# Mutating a minibinder against an ImmA/IrrE family metallo-endopeptidase

The starting design was a 94-residue minibinder that laid two helices across the strands and adjoining loops of an ImmA/IrrE family metallo-endopeptidase from *Clostridium paraputrificum*. All structures and binding effects described here were computed, not measured in a laboratory.

Target sequence: MKRIYELVQQLVKDYNTNDPFILCEELNITYIICNLHPDIHGIYQRASRYSLIFINRELSTEDKYKVCSHELGHALLHADINNYFLMKSNSSHNTSYENDAEEFSKILLQYNHSQS

Starting binder: SKERLALVRNLVGLVRYAAEQAYKDPTLNRFRDVFRAGKLAKKILRDYIKESVGTPEYEAFKALLKEVEELEKEVLKLAKKHITEEELEKILSE

A model of the two together, with the target as the first chain:
């Protein structure tokens, strides 16, 4: 989606990074790496002024980055629609919301702003 | 406030789950998970308690805070048997 690419472009321009953890800190989104059920890779949940991303501790470093950026996608694209998103290890839940978050994650993590 | 209660119930559930895992496998990382989740849960619960005075949810938030505190007490006792004082001080200060 063209809008998702433009969002990522603007984020990297504004904060000079594509690191989803640094972006969460800049955007006042709290992340926590913790024990989750093995089938659950991540959770995004929002209530009032608190936006939280939970990331499964047992994931590889690479997969932790993927989950963080995926849930950040929900925080930025879907905050007014739902206040809870669950990312499972074996889910093929191909909603437009999950496709958006996955596309956001792919674009963000591959963005090489150091070449600008 | 239905969303606030759902969020803190989820957080307390995660503290409870982390505590269960620490009892099964009492390692530094399992203890760290309990105290990190507990610290976040308590922070948010304290804010919601202050903001919910005079509402039906006030007592529910207070009960959840008490549960996190009791879970942390029990895990602390367990951690003292399985990790060094230095390790414990480090994870509690994080």
């Amino acid at each position: 989606m063209k809008r998702i690419y433009e969002l990522v472009q603007q984020l990297v321009k504004d904060y000079n990074t594509n690191d989803p953890f640094i972006l969460c800190e800049e955007l006042n989104i709290t992340y926590i790496i913790c024990n989750l059920h093995p089938d659950i890779h991540g959770i995004y949940q929002r209530a009032s002024r608190y936006s939280l991303i939970f990331i499964n501790r047992e994931l590889s470093t690479e997969d932790k980055y993927k989950v963080c950026s995926h849930e950040l996608g929900h925080a930025l694209l879907h905050a007014d629609i739902n206040n809870y998103f669950l990312m499972k290890s074996n889910s093929s839940h191909n909603t437009s919301y999950e496709n958006d978050a996955e596309e956001f994650s792919k674009i963000l993590l591959q963005y090489n702003h150091s070449q600008s | 406030s239905k969303e606030r209660l759902a969020l803190v119930r989820n957080l307390v559930g995660l503290v409870r789950y982390a505590a269960e895992q620490a009892y099964k496998d009492p390692t530094l990382n399992r203890f760290r998970d309990v105290f990190r989740a507990g610290k976040l849960a308590k922070k948010i619960l304290r804010d919601y308690i202050k903001e919910s005075v005079g509402t039906p949810e006030y007592e529910a938030f207070k009960a959840l805070l008490k549960e996190v505190e009791e879970l942390e007490k029990e895990v602390l006792k367990l951690a003292k048997k399985h990790i060094t004082e230095e390790e414990l001080e480090k994870i509690l200060s994080e």

On helix 1, binder residues L7, L11 and L14 covered a patch including target A47, L52 and F54, with binder E3 and Y17 at either end. On helix 2, binder L40 and I44 also met target L52. Salt bridges flanked this nonpolar centre, linking binder D33 to target R57, and binder D47 and E51 to target R49.

Each step was compared with the working design, the best sequence up to that point. Below, residues belong to the binder unless marked as the target's.

## Step 1: L7N and D47M

The binder bearing L7N and D47M was predicted to fall far short of the starting design. L7 had rested against target Q45, R46, A47 and L52, while D47 had formed a salt bridge to target R49 and a hydrogen bond to target Y50. The variant could not be placed reliably, and either substitution might have been responsible.

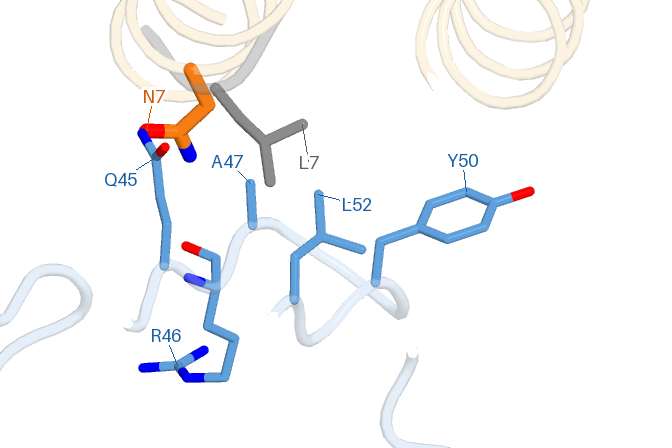
L7N overlaid on the earlier pose, with the old side chain gray, the new one orange, and target Q45, R46, A47, Y50 and L52 blue. In every panel, a dashed line is a polar contact in that particular model; only those that persist from model to model count as bonds in the text.

## Step 2: E3F and L14R

The computed verdict on E3F with L14R was strongly detrimental. E3 had touched target A47, and L14 had lain against target L36 and F54. No dependable pose emerged. Burying a charge among nonpolar side chains is usually costly, but the arginine was not tested alone.

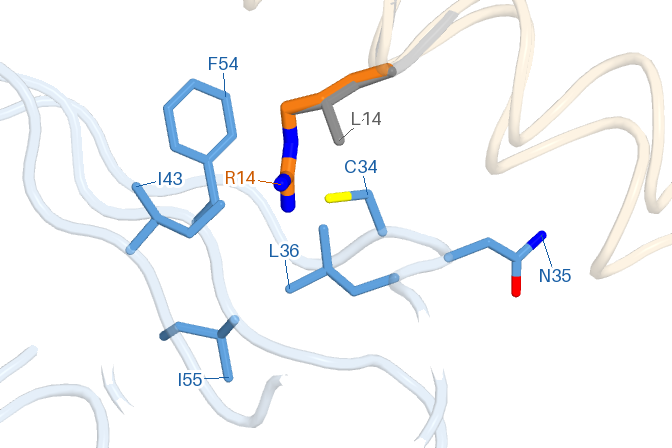
L14R superimposed on the earlier pose, near target L36, I43 and F54.

## Step 3: E3W, L7M and Y48R

Together, E3W, L7M and Y48R sharply lowered predicted affinity. All three original residues had contacted target A47, with Y48 hydrogen-bonding to its backbone. The variant's placement was uncertain, so the damage could not be traced to any one contact.

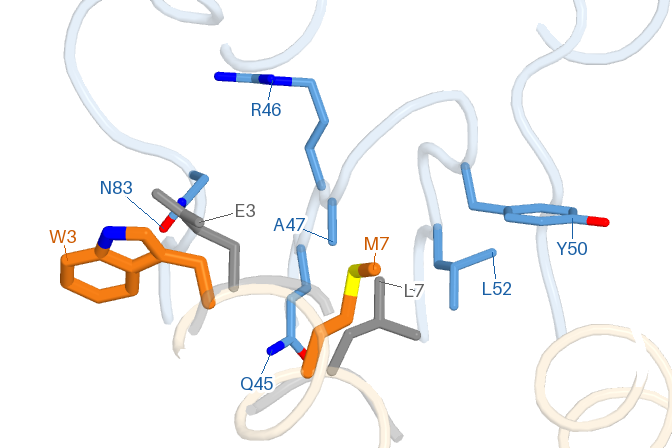
L7M and E3W laid onto the earlier pose, with target Q45, A47, L52 and N83.

## Step 4: E3L

The prediction for E3L alone was much weaker binding. Glutamate had merely leaned on target A47, yet with leucine the binder had no trustworthy pose. That modest contact did not explain so large a loss, though replacing E3 may also have contributed in steps 2 and 3.

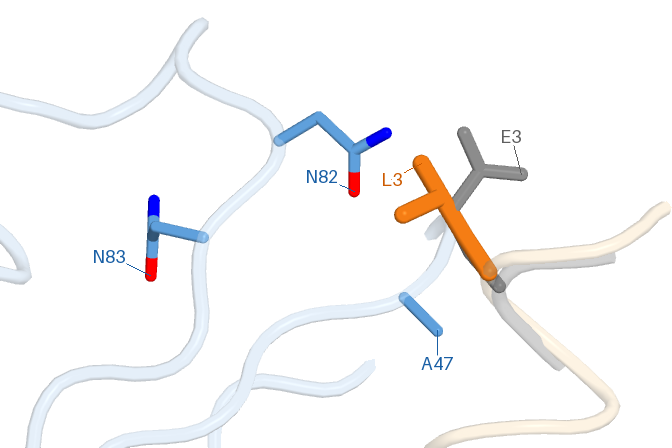
E3L beside target A47, N82 and N83.

## Step 5: D33N

D33N loosened the binder's modelled grip. Aspartate had hydrogen-bonded to target N35 and paired with target R57. Asparagine keeps the shape but removes the charge, suggesting that the salt bridge mattered, although the new pose was too uncertain to show this.

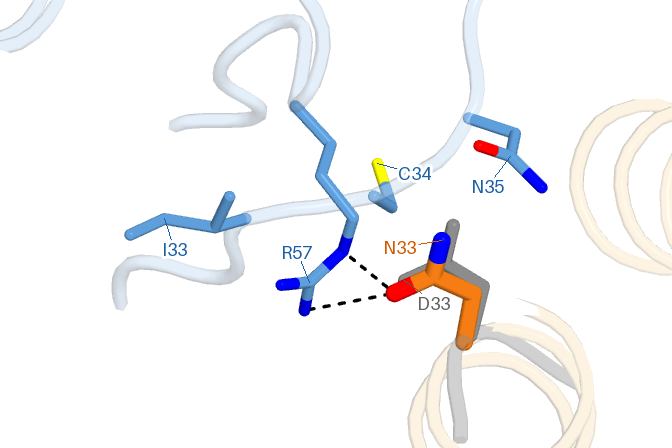
D33N with target I33, C34, N35 and R57.

## Step 6: L7Y

With L7Y, the predicted complex seemed far more loosely bound. Leucine's fit against target Q45, R46, A47 and L52 gave way to an unresolved arrangement. Tyrosine's size or its hydroxyl may have been hard to accommodate in this design. The starting sequence remained the working design.

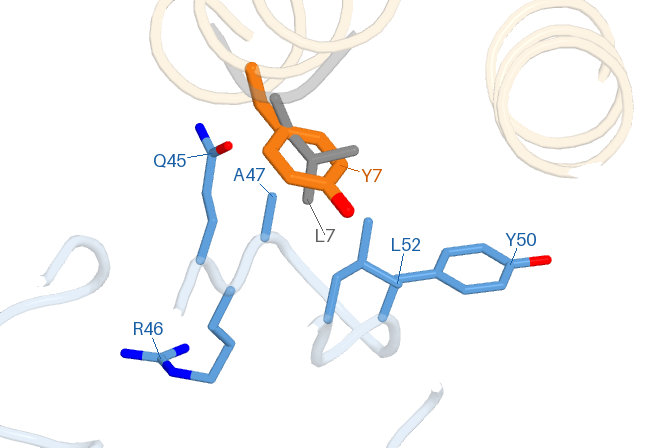
L7Y placed on the earlier pose, among target Q45, R46, A47, Y50 and L52.

## Step 7: R4E and R30E

The binder bearing R4E and R30E far outperformed the working design in the predictions, and replaced it. Both arginines had only grazed the target. E4 now hydrogen-bonded to target S48, while E30 hydrogen-bonded to target N35 and formed a salt bridge with target R57. Less positive charge plausibly suited this arginine-bearing surface, but neither mutation could be credited individually.

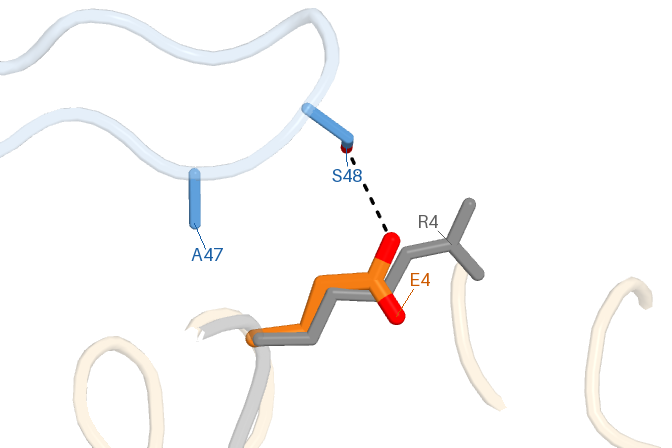
R4E next to target A47 and S48.

## Step 8: A37I

The computed verdict on A37I was beneficial, and it was carried forward. Alanine had scarcely reached target I32, whereas isoleucine settled against target I32 and C34. The larger nonpolar side chain probably filled spare room over the strand. Elsewhere, Y17 gained a hydrogen bond to the backbone of target L36, while E30 lost its salt bridge in this model.

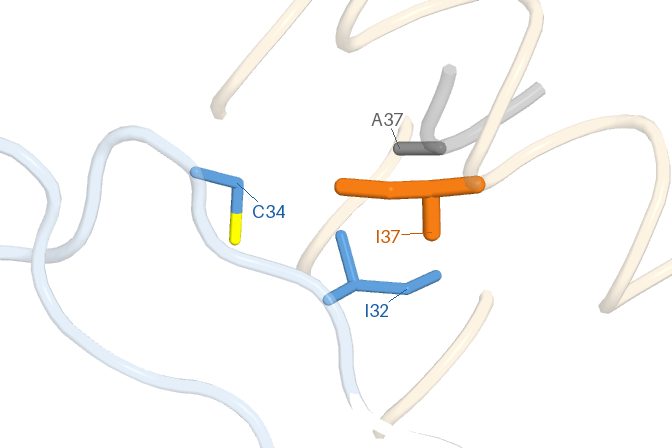
A37I with target I32 and C34.

## Step 9: I44F and D47E

I44F and D47E lowered predicted affinity and were dropped. F44 still met target Y50 and L52, and E47 retained the bonds to target R49 and Y50. However, E4 lost its hydrogen bond to target S48, and I37 lost contact with target I32. The bulkier pair may have nudged the helices out of position.

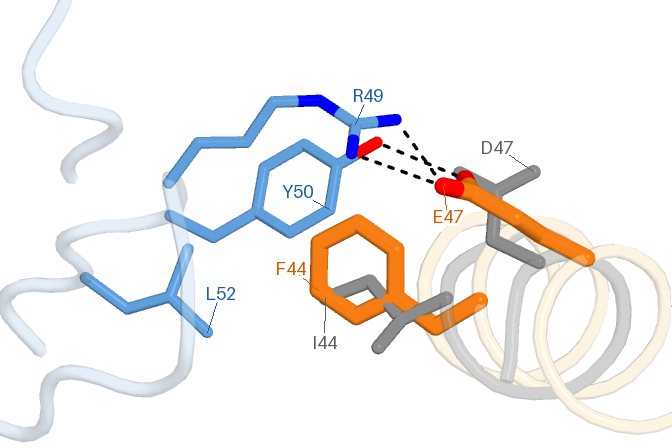
D47E and I44F beside target R49, Y50 and L52.

## Step 10: E4Q, L7A and Y17W

E4Q, L7A and Y17W were predicted to leave binding about unchanged, so the working design stood. Q4 gave up the hydrogen bond to target S48, and A7 reached only target Q45 and A47. W17 stayed against target L36 and H37 and bonded to the backbone of target N35. New contacts, including L14 with target I43, may have offset the losses.

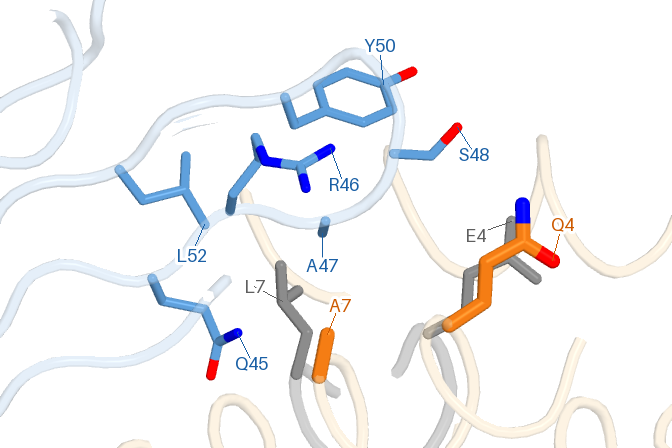
L7A and E4Q with target Q45, A47, S48 and L52.

## Step 11: E51R

E51R kept the modelled grip much as it was and was not adopted. It replaced a salt bridge to target R49 with two neighbouring positive charges. That bridge apparently contributed little, perhaps because D47 also paired with the same arginine.

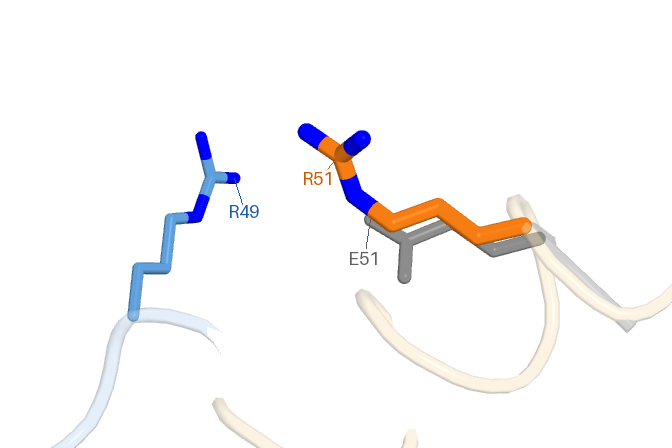
E51R beside target R49.

## Step 12: A6K, L7F and Y48F

With A6K, L7F and Y48F, the predicted complex seemed about as tightly bound, and the working design stayed. K6 found no lasting partner. F7 kept leucine's contacts and added target Y50, while F48 surrendered the hydrogen bonds to target A47 and S48. A ring could therefore fit at position 7, although both the side chain and the surrounding sequence differed from step 6.

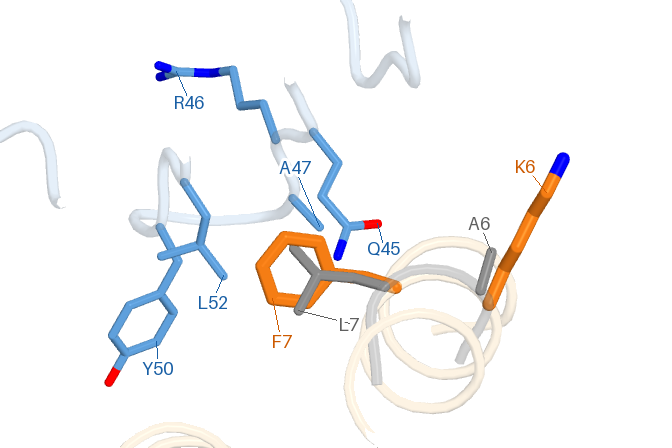
L7F and A6K with target Q45, R46, A47, Y50 and L52.

## Step 13: A6R, L11N and I44F

The binder bearing A6R, L11N and I44F underperformed the working design in the predictions. R6 only brushed target Y84, and F44 kept isoleucine's partners. N11 largely withdrew from target L52 and F54, a nonpolar pair poorly matched to an amide. That offered a plausible cause, but I44F had also featured in the loss at step 9.

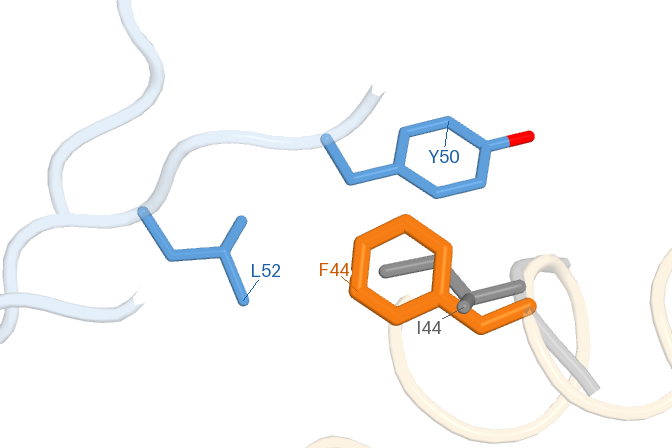
I44F against target Y50 and L52.

## Step 14: L40Y

The computed verdict on L40Y was detrimental. Leucine had contacted target L52, whereas tyrosine lay against target T30 and I32, and I37 lost its own contact with target I32. The ring seemed to compete with a neighbour for the same surface, and L40 was retained.

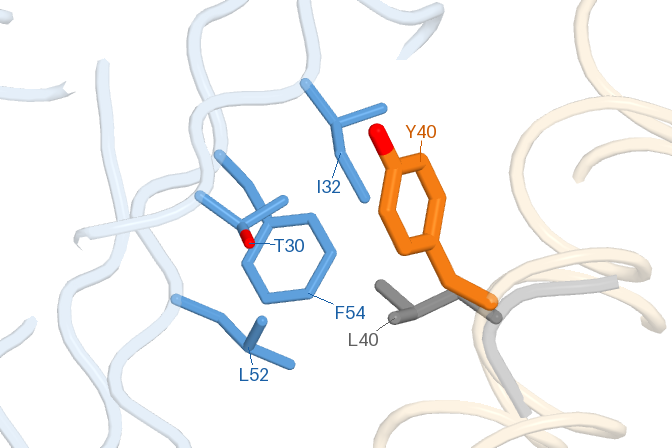
L40Y among target T30, I32, L52 and F54.

## Step 15: E4R, L7A and Y48F

E4R, L7A and Y48F raised predicted affinity, and all three entered the working design. R4 hydrogen-bonded to target S48 despite the nearby charge of target R49. A7 sat against target Q45 and A47, and F48 lay on target A47 and S48 without tyrosine's hydrogen bonds. Farther away, N29 gained contact with target R57, and E30 with target N35.

Trimming positions 7 and 48 together may have let the binder settle differently, since each change had appeared separately in a neutral combination. The return of R4 also suggested that step 7's gain did not require an acid there.

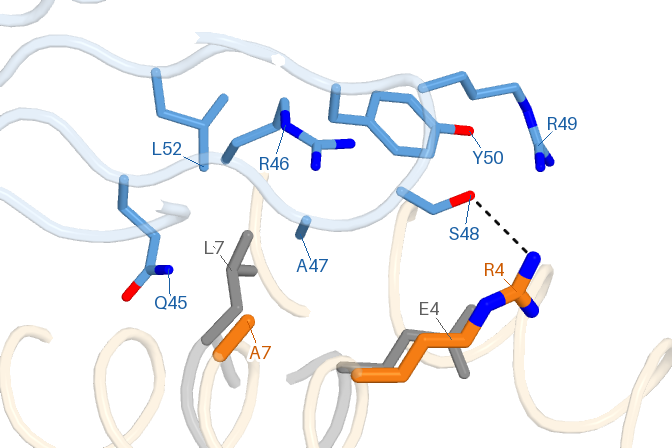
L7A and E4R with target Q45, A47, S48 and R49.

## Step 16: N10H

N10H was predicted to leave binding essentially unchanged and was set aside. Histidine preserved asparagine's hydrogen bond to target Q45 and also reached target Y84, an extra contact with no evident benefit.

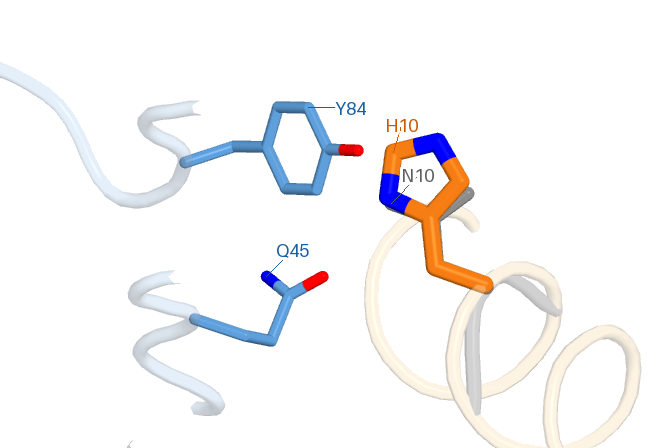
N10H with target Q45 and Y84.

## Step 17: R4E, E30N and T84S

R4E, E30N and T84S left the modelled grip about the same, and none was kept. E4 touched target S48 without a hydrogen bond, and position 84, in a binder loop, made no stable target contact either way. N30 still bonded to target N35 but lacked the salt bridge to target R57, suggesting that a negative charge there was dispensable.

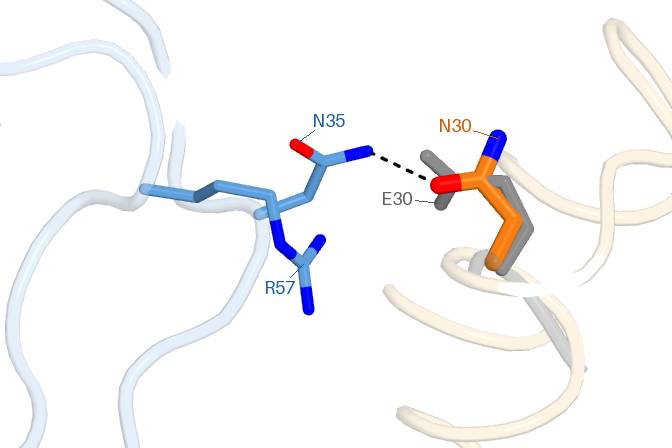
E30N near target N35 and R57.

## Step 18: Q21L

With Q21L, the predicted complex seemed just as tightly bound, so glutamine stayed. Leucine made fuller contact with target N35, but E30 lost some contact with that residue and its bridge to target R57. The gain and losses may have cancelled.

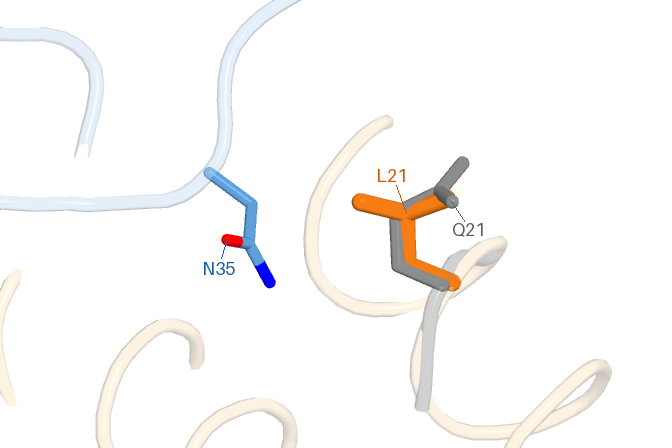
Q21L beside target N35.

## The final design

The best design overall came from step 15. It differed from the start by L7A, R30E, A37I and Y48F, had a confidently modelled interface, and was predicted to bind far better.

Final binder: SKERLAAVRNLVGLVRYAAEQAYKDPTLNEFRDVFRIGKLAKKILRDFIKESVGTPEYEAFKALLKEVEELEKEVLKLAKKHITEEELEKILSE

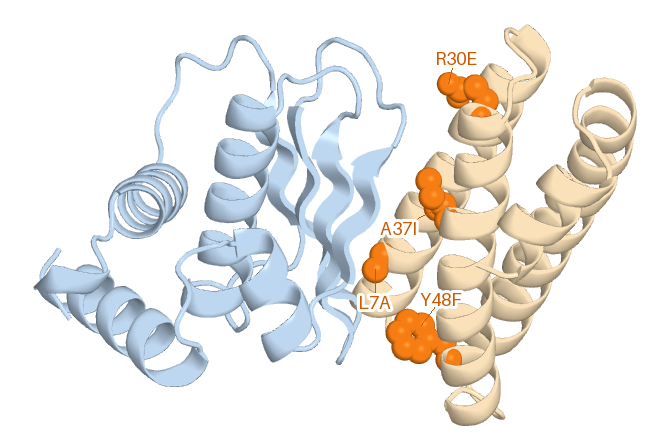
The whole final complex, with the target pale blue, the binder pale orange, and side chains that differ from the start as orange spheres.

## What this target wants from a binder

The predictions favored an aliphatic centre: L11, L14, I37, L40 and I44 over target I32, C34, Y50, L52 and F54. Enlarging alanine to isoleucine helped at position 37, but tyrosine at 40 hurt. Combinations containing N11, R14 or F44 also fared worse.

Around that centre, they favored D33 facing target R57 and a hydrogen-bonding residue at position 30, glutamate or asparagine, facing target N35. E3 was best preserved, for unclear reasons, and both variants that changed D47, the partner of target R49 and Y50, lost ground.

Near target A47, the preferred design combined a small A7 with a nonpolar F48, whereas tyrosine at 7 was one to avoid, at least in the starting sequence. Positions 4, 10, 21 and 51 tolerated alternatives, and simply adding a contact at 10 or 21 brought no predicted gain.